Editing an antibody Fv against a Mos1 transposase HTH domain-containing protein

The target is the Mos1 transposase HTH domain-containing protein from Rhynchophorus ferrugineus.

Target sequence: MDKKEFRVLIKYCFLKGKNTVEAKTWLDAEFSDTAPRKSTIKDWYAKFRRDEMSTEDGERSGCPKEVAADDNI

Starting Fv, with heavy (HC) and light (LC) chains each numbered sequentially: VH: EVQLVESGGGLVQPGGSLRLSCAASGYTFTDYDINWVRQAPGKGLEWVGDIDPKDGSTNYNQNFKDRFTISRDKSKNTAYLQMNSLRAEDTAVYYCAREVRYNSDYPSMDYWGQGTLVTVSS VL: DIQMTQSPSSLSASVGDRVTITCRASESIDDFDKNYLNWFQQKPGKAPKLLIYSASNLASGVPSRFSGSGSGTDFTLTISSLQPEDFATYYCHQDFMTPMAFGQGTKVEIK

The two are predicted to dock like this:
């Protein structure tokens, strides 16, 4: 998966309310050694938060923060 | 026992170059990022940059743009800081510190080396 | 870039005193329920030592008289009863985004 595709997944995690630790856990479980670094995820979250602040405090998409029993936590 | 040992510091003239080493032992080298942090005499801590030892990807503090390069050699469990075009304000103790690549609630920069002194004097 | 500002820059205290150091980030350093704020202790001639991570988690081997609190932009390190070995410089640090940044430090000296 290339960097543009990971950006889409990272944005999905952000919009769903996962913190960057949860996002990193999820991406490592799905992509192993090709998953983005913690710093990459954190830097995208910072950018997405700034974009969210500039576009108003509109309703956020619901995000399942629950961890399924069979998912890698 | 986890250990990080910096080496390669010394006295250098302005405009000169040095390569610092951070030798890691006591843990799986590719499980932890390596950070470089410096401290000028009597001053605070300044983050220089980091490297993912698995794939070699890096981040840098913009203050060191194009003068400093971080690299690693997985076979030697060692990270490097190449410093070029050195200036008097680069005089500092240079530390390396590890940071886990993954896991919630794991500490950041839990182990540090003892540092190596770089003196840039004209 | 995120600026980290500590207060005070220095203080004098006696053994047994309660010491409070504050750290302010120029923008929020949390993502939902995690605060990416760490505290380090440094003694002269030594490397920094991690005390607190994620704002409030005590690092391994750190005495329980140290505690951290705060969220968003405002954080506090507290030493409930200062001991002789606690005279040092303390730094806050953000690992929320690159470039990582440290506060300017707070020197705790013997009164």
């Amino acid at each position: 998966m290339d960097k543009k595709e990971f950006r889409v997944l990272i944005k999905y995690c952000f919009l769903k309310g996962k913190n960057t630790v949860e996002a990193k856990t999820w991406l490592d479980a799905e992509f192993s050694d090709t998953a983005p670094r913690k710093s990459t995820i954190k830097d995208w979250y910072a950018k997405f938060r700034r974009d969210e602040m500039s576009t108003e405090d509109g309703e956020r998409s619901g995000c399942p923060k629950e961890v399924a029993a069979d998912d890698n936590i | 026992e986890v250990q990080l040992v910096e080496s390669g510091g010394g006295l250098v003239q302005p405009g000169g170059s040095l390569r610092l080493s951070c030798a890691a032992s006591g843990y799986t080298f590719t499980d932890y990022d390596i950070n470089w942090v410096r401290q000028a005499p009597g001053k605070g801590l300044e983050w220089v940059g980091d490297i993912d030892p698995k794939d070699g990807s890096t981040n840098y503090n913009q203050n060191f743009k194009d003068r400093f390069t971080i690299s690693r050699d997985k076979s030697k469990n060692t990270a490097y800081l190449q410093m070029n075009s050195l200036r008097a304000e680069d005089t500092a103790v240079y530390y390396c510190a590890r940071e886990v690549r993954y896991n919630s609630d794991y500490p950041s920069m839990d182990y540090w080396g003892q540092g190596t002194l770089v003196t840039v004097s004209s | 870039d995120i600026q980290m500002t500590q207060s005070p820059s220095s203080l004098s205290a006696s053994v047994g005193d309660r010491v409070t150091i504050t750290c302010r980030a120029s923008e929020s350093i949390d993502d939902f329920d995690k605060n990416y704020l760490n505290w380090f202790q440094q003694k002269p001639g030594k490397a920094p030592k991690l005390l607190i991570y994620s704002a409030s988690n005590l690092a391994s081997g750190v005495p329980s008289r140290f505690s951290g609190s705060g969220s968003g932009t405002d954080f506090t390190l507290t030493i409930s009863s200062l001991q002789p070995e606690d005279f040092a410089t303390y730094y806050c640090h953000q690992d929320f985004m690159t470039p990582m940044a440290f506060g300017q430090g707070t020197k705790v000296e013997i009164k």

Every structure and binding outcome described here is computed rather than measured.

The first variant, HC V100P with LC D33S, is predicted to bind more tightly than the starting design. In CDR-H3, proline preserves valine's backbone hydrogen bond to target K38. In CDR-L1, serine hydrogen-bonds to target N19 as aspartate did. Nearby, LC F96 gains packing on target K42, while LC D95 loses its salt bridge to that lysine. Proline may stiffen its loop, but neither edit can be credited alone. Both carry forward in the incumbent, the best design so far.

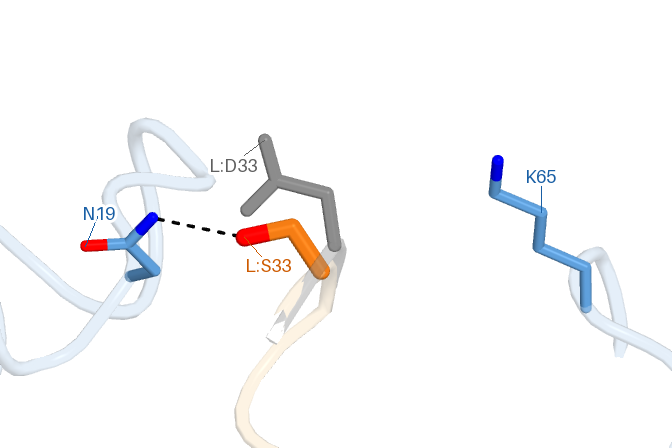
LC D33S near target N19 and K65, with the old side chain gray, the new one orange and target residues blue. In every panel, a dashed line is a polar contact in that particular model; the text counts only contacts that most of the models share.

LC S28R/F96L is computed to be strongly unfavorable against that incumbent. Serine packed on target R49 and made a backbone hydrogen bond to it, whereas arginine finds no stable partner, possibly because the two positive charges repel. In CDR-L3, phenylalanine lay against target K42, Y45 and A46, but leucine only grazes K42 and R49. LC D30 also loses its salt bridge to target R49.

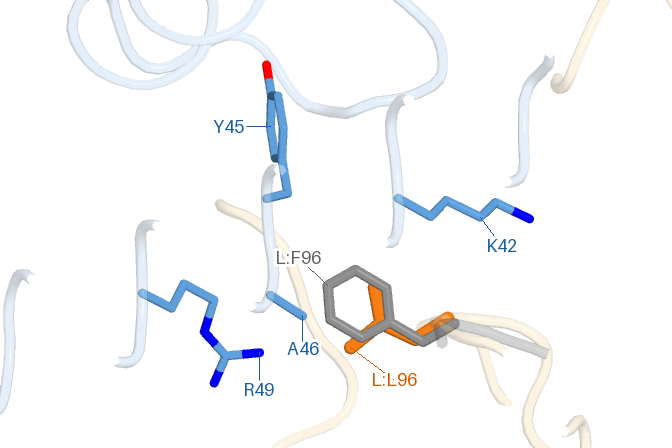
LC F96L with target K42, Y45, A46 and R49.

HC R101L with LC Y36R/F96M leaves predicted binding about the same. HC 101, in CDR-H3, is peripheral with either side chain. Arginine at LC 36 gives up tyrosine's hydrogen bond to target T20 and puts positive charge beside target K42, while methionine packs on target R49. A new salt bridge from HC E99 to target K42 may offset some of the losses. The incumbent stays.

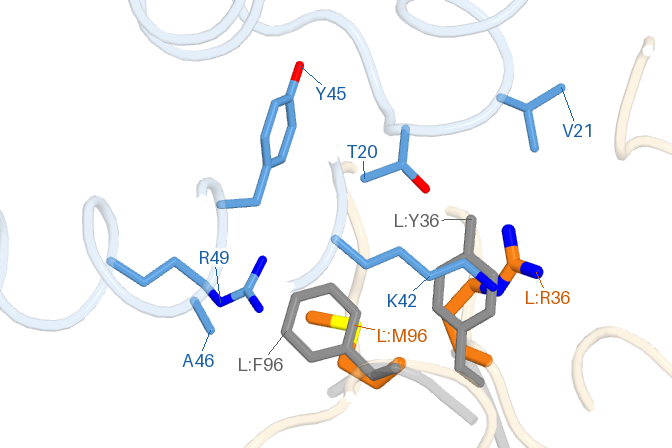
LC F96M and Y36R with target T20, V21, K42, Y45, A46 and R49.

With HC R101Y and LC D30Q/F96D, the modelled interface deteriorates sharply. None of the new residues holds a steady contact. Glutamine cannot reproduce the salt bridge from LC D30 to target R49, and a small, charged aspartate is a poor substitute for a packing ring. The pose shifts, and HC D52 and K54 lose their salt bridges to target R37 and D33, respectively.

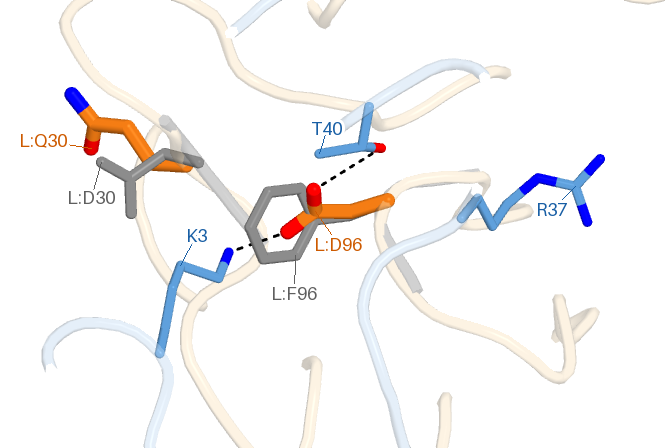
LC F96D and D30Q with target K3, R37 and T40, the old binder laid onto the new pose.

HC I51L/T58E with LC F96W is computed to be roughly neutral. The CDR-H2 positions only brush target R37, before and after. Tryptophan keeps phenylalanine's packing on target K42, Y45 and A46 and extends to T20, but HC E99 loses its salt bridge to target K38. A larger ring apparently fits, though this combination earns no place in the incumbent.

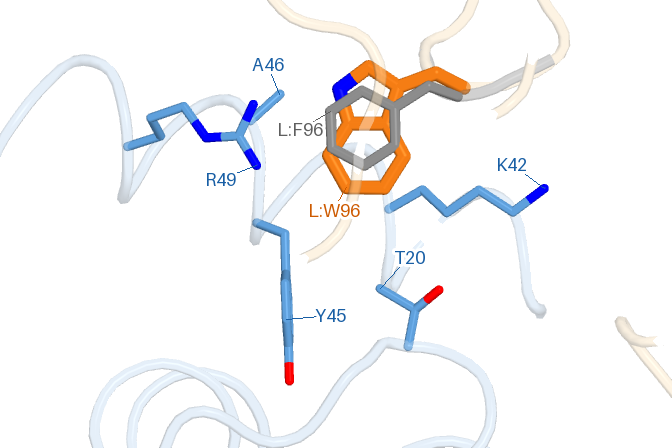
LC F96W with target T20, K42, Y45, A46 and R49.

HC S57L alone makes no appreciable difference to predicted binding. This CDR-H2 residue keeps its backbone hydrogen bond to target R37, and leucine adds packing against the arginine. Extra nonpolar contact here seems insufficient by itself, and serine stays.

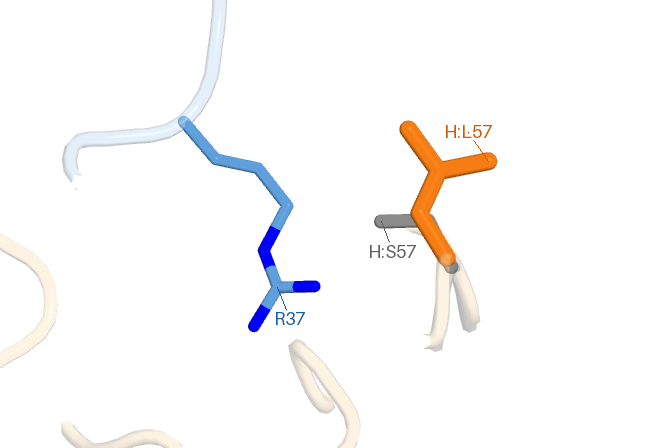
HC S57L beside target R37.

LC D95Y/F96H is expected to be a much weaker binder. The backbone hydrogen bond from LC 95 to target K42 survives, but tyrosine removes a negative charge near that lysine. Histidine, smaller and more polar than phenylalanine, hardly reaches K42 and no longer packs on target Y45 or A46. Either change could contribute.

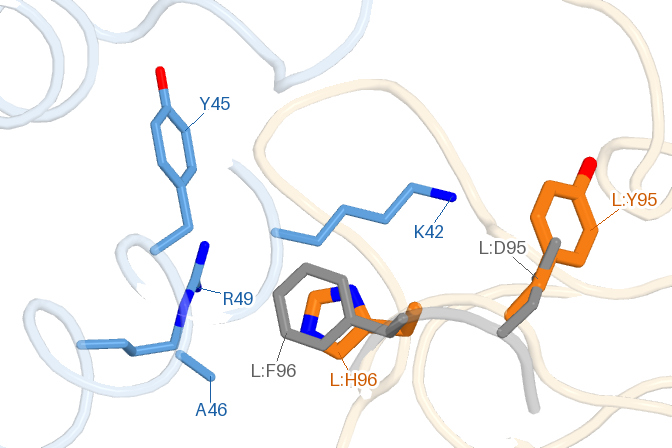
LC F96H and D95Y with target K42, Y45, A46 and R49.

LC D31E is predicted to boost binding. Aspartate sat against target N19, T20 and Y45, hydrogen-bonding to T20. Glutamate, one methylene longer, forms a salt bridge with target R49 instead. The rest of CDR-L1 adjusts: LC F32 gains packing on target K18 and a backbone hydrogen bond to N19, while LC S28 and D30 lose their backbone bonds to target R49. HC Y102 also gains a hydrogen bond to target D33. The added reach plausibly lets the loop sit better, and E31 joins the incumbent.

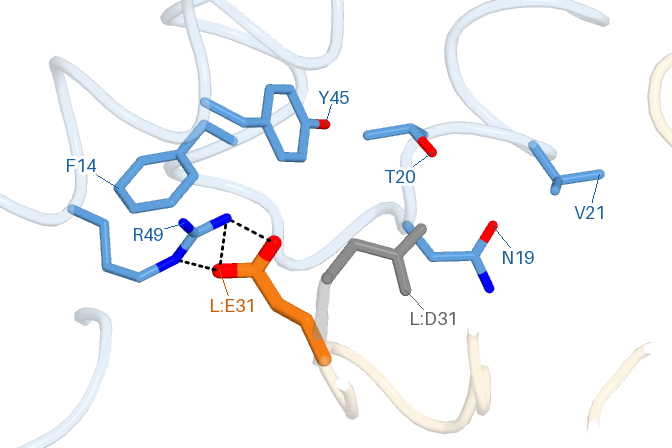
LC D31E with target F14, N19, T20, V21, Y45 and R49.

HC D33A/I51L/P100T is predicted to diminish binding severely. No reliable pose emerges, so the new contacts cannot be read. Alanine removes the CDR-H1 carboxylate that paired with target R37, a reasonable suspect given that HC I51L appeared earlier in a neutral variant. Replacing the proline whose backbone bonded to target K38 could also matter.

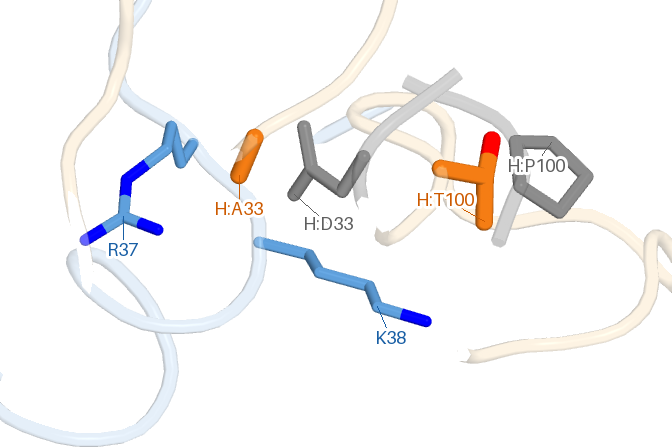
HC D33A and P100T with target R37 and K38.

For HC T58S with LC F32H/T98V, the prediction is weaker binding. HC 58 and LC 98 make only glancing contact in either form. The clearest local change is at LC 32, where histidine retains contact with target G17, K18 and N19 but loses F14 and Y45. Those aromatic residues probably prefer a nonpolar ring, although the lost salt bridge between HC D52 and target R37 may also contribute.

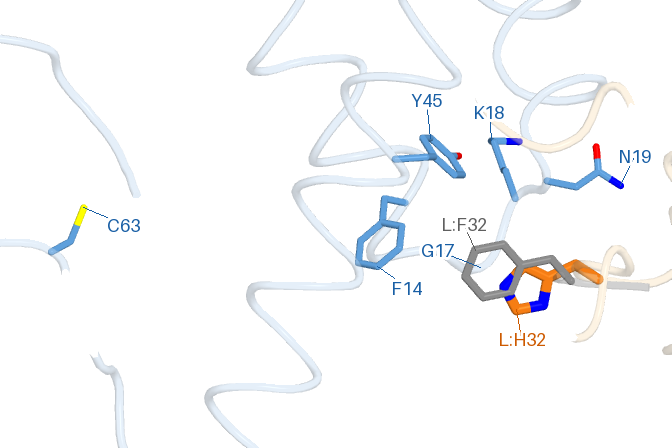
LC F32H with target F14, G17, K18, N19, Y45 and C63.

The modelled interface improves with HC S57D/Y102W and LC P99S. Aspartate keeps the backbone bond to target R37 and adds packing and a salt bridge, joining HC D33, D50 and D52 around that arginine. In CDR-H3, tryptophan trades tyrosine's hydrogen bond to target D33 for broader packing on target D28, S32 and D33. LC 99 has no steady contact either way, but neighboring LC T98 now packs on target S39 and hydrogen-bonds to its backbone. The edits' individual shares are unknown, and all three enter the incumbent.

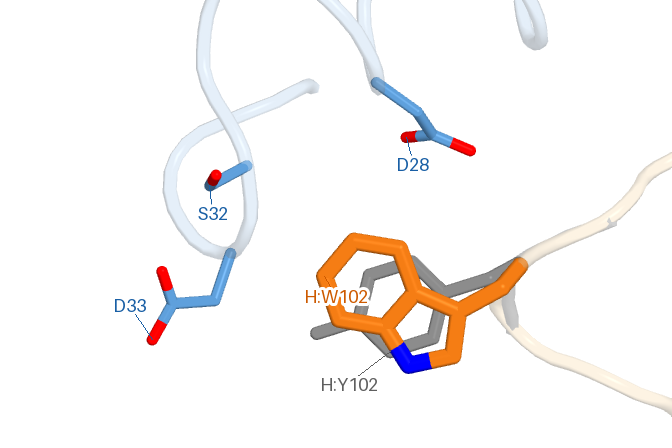
HC Y102W with target D28, S32 and D33.

HC S104D with LC F32T is computed to be highly unfavorable. In CDR-H3, serine just skimmed target K38, and aspartate finds no lasting partner. Threonine hydrogen-bonds to the backbone of target G17 and stays on N19, but loses the ring's packing on F14, K18 and Y45. HC D52 again loses its salt bridge to target R37. As with histidine, polar contacts seem a poor exchange for phenylalanine's surface.

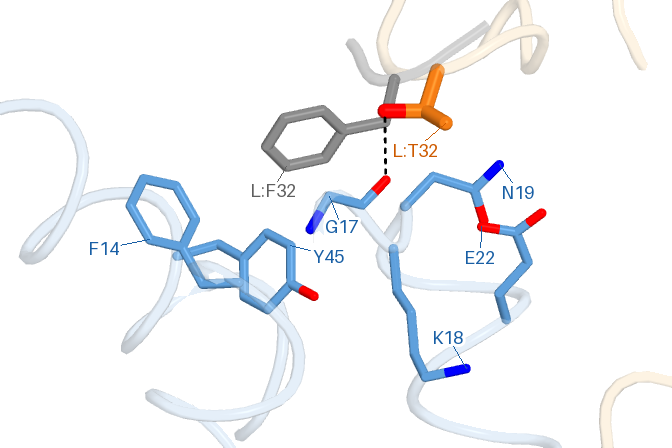
LC F32T with target F14, G17, K18, N19, E22 and Y45.

Reverting with LC E31D gives a variant predicted to bind more weakly. This time aspartate does form the salt bridge to target R49, so that pairing alone cannot explain glutamate's advantage. The shorter side chain packs on target N19 and Y45 instead of R49, LC F32 loses its backbone bond to target N19, and HC W102 comes off target D33. Both comparisons at this position suggest that glutamate helps by positioning the loop.

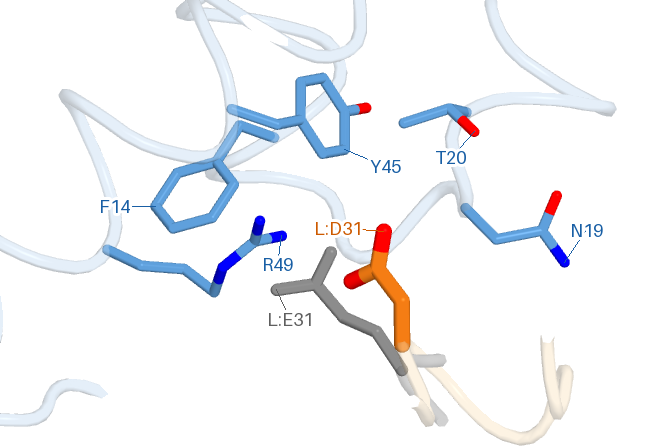
LC E31D with target F14, N19, T20, Y45 and R49.

Predicted binding is essentially unchanged by HC P100W. Valine, proline and now tryptophan all support the hydrogen bond to target K38, as befits a backbone contact. This argues against proline's rigidity being essential, but gives no reason to replace it.

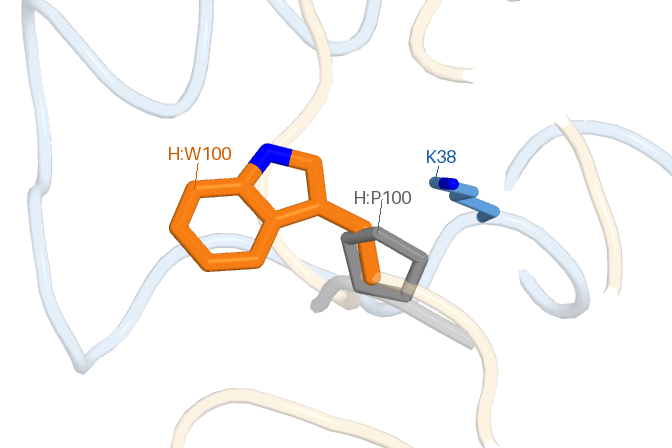
HC P100W beside target K38.

A far weaker binder is expected from HC R101H with LC F32D. The model cannot place this variant confidently. HC R101 had only marginal contacts, whereas LC F32 packed across target F14, G17, K18, N19 and Y45. Putting a carboxylate on that partly aromatic patch is a plausible cause, though the edits are not separated.

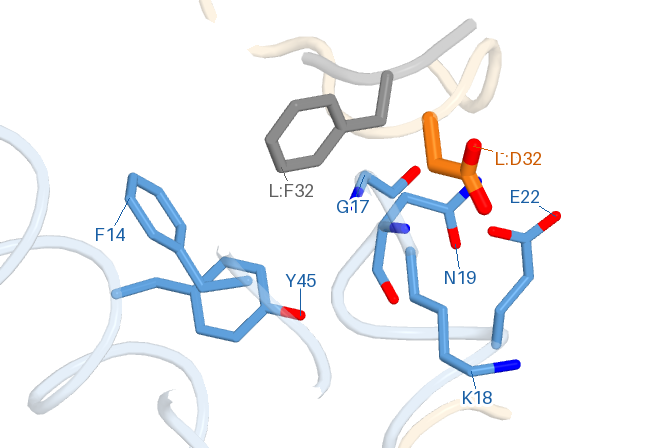
LC F32D with target F14, G17, K18, N19, E22 and Y45, the variant laid onto the earlier design's pose.

HC E99D/R101Q is predicted to diminish binding greatly. The shorter acid in CDR-H3 still forms a salt bridge with target K38, and glutamine is peripheral, much as arginine was. HC K54 stops packing on target D33, but these modest changes do not explain so large a drop.

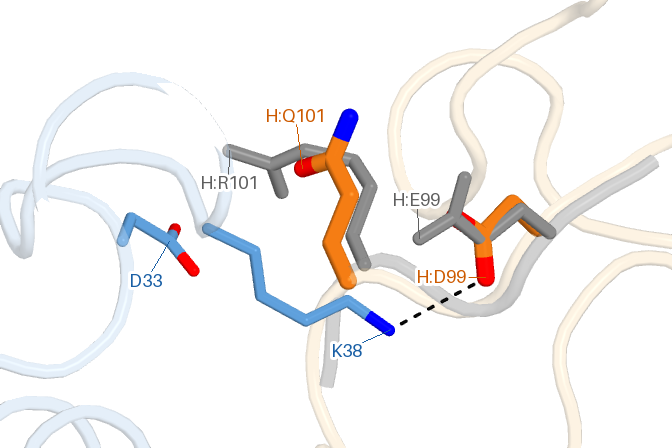
HC R101Q and E99D with target D33 and K38.

LC E31R/Y36P/T98P is computed to be very unfavorable. There is no trustworthy pose to inspect. Arginine reverses the charge that paired with target R49. The prolines remove side chains that hydrogen-bonded to target T20 (from LC Y36) and to S39 and D43 (from LC T98), and may distort both loops. Blame cannot be assigned to any one edit.

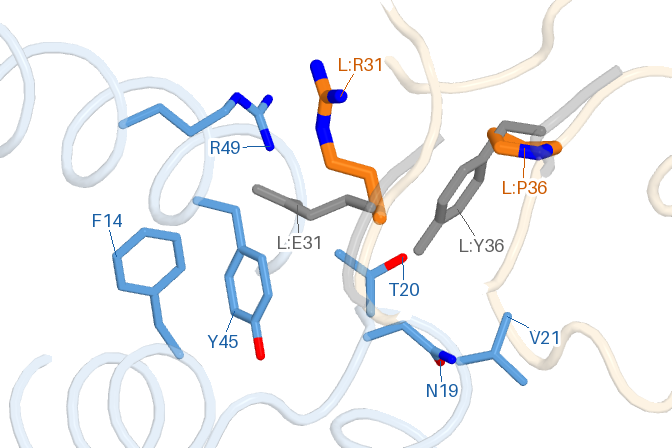
LC E31R and Y36P with target F14, N19, T20, V21, Y45 and R49, the variant laid onto the earlier design's pose.

The best design overall carries HC S57D/V100P/Y102W and LC D31E/D33S/P99S. It has a confidently modelled interface and is predicted to bind far more tightly than the starting Fv.

Final sequence: VH: EVQLVESGGGLVQPGGSLRLSCAASGYTFTDYDINWVRQAPGKGLEWVGDIDPKDGDTNYNQNFKDRFTISRDKSKNTAYLQMNSLRAEDTAVYYCAREPRWNSDYPSMDYWGQGTLVTVSS VL: DIQMTQSPSSLSASVGDRVTITCRASESIDEFSKNYLNWFQQKPGKAPKLLIYSASNLASGVPSRFSGSGSGTDFTLTISSLQPEDFATYYCHQDFMTSMAFGQGTKVEIK

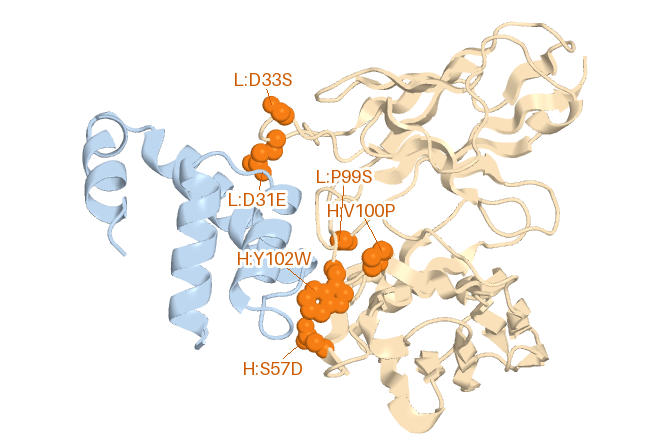
The final complex, target pale blue and binder pale orange, with side chains that differ from the start as orange spheres.

For this target, the predictions favor acids facing its exposed basic residues: HC D33, D50, D52 and D57 around target R37, HC E99 at target K38, and LC E31 at target R49. Length matters as well as charge, and glutamate over aspartate at LC 31 is the one gain traced to a single edit. HC K54 supplies the opposite polarity for target D33.

They also favor phenylalanine at LC 32, against target F14 and Y45, and a large nonpolar residue at LC 96, where tryptophan and methionine appear in neutral combinations. The best design adds HC W102 across target D28, S32 and D33, and keeps hydrogen bonds from LC Y36 to target T20 and from HC N59 and LC T98 to target S39. HC 100 binds through its backbone and accepts quite different side chains.

The predictions caution against small or polar replacements at LC 32 and 96, removing or reversing the acids facing target R37 and R49, introducing prolines at LC 36 and 98, and changing HC E99 and R101 together. These warnings come from combined edits, so each is provisional for any single residue.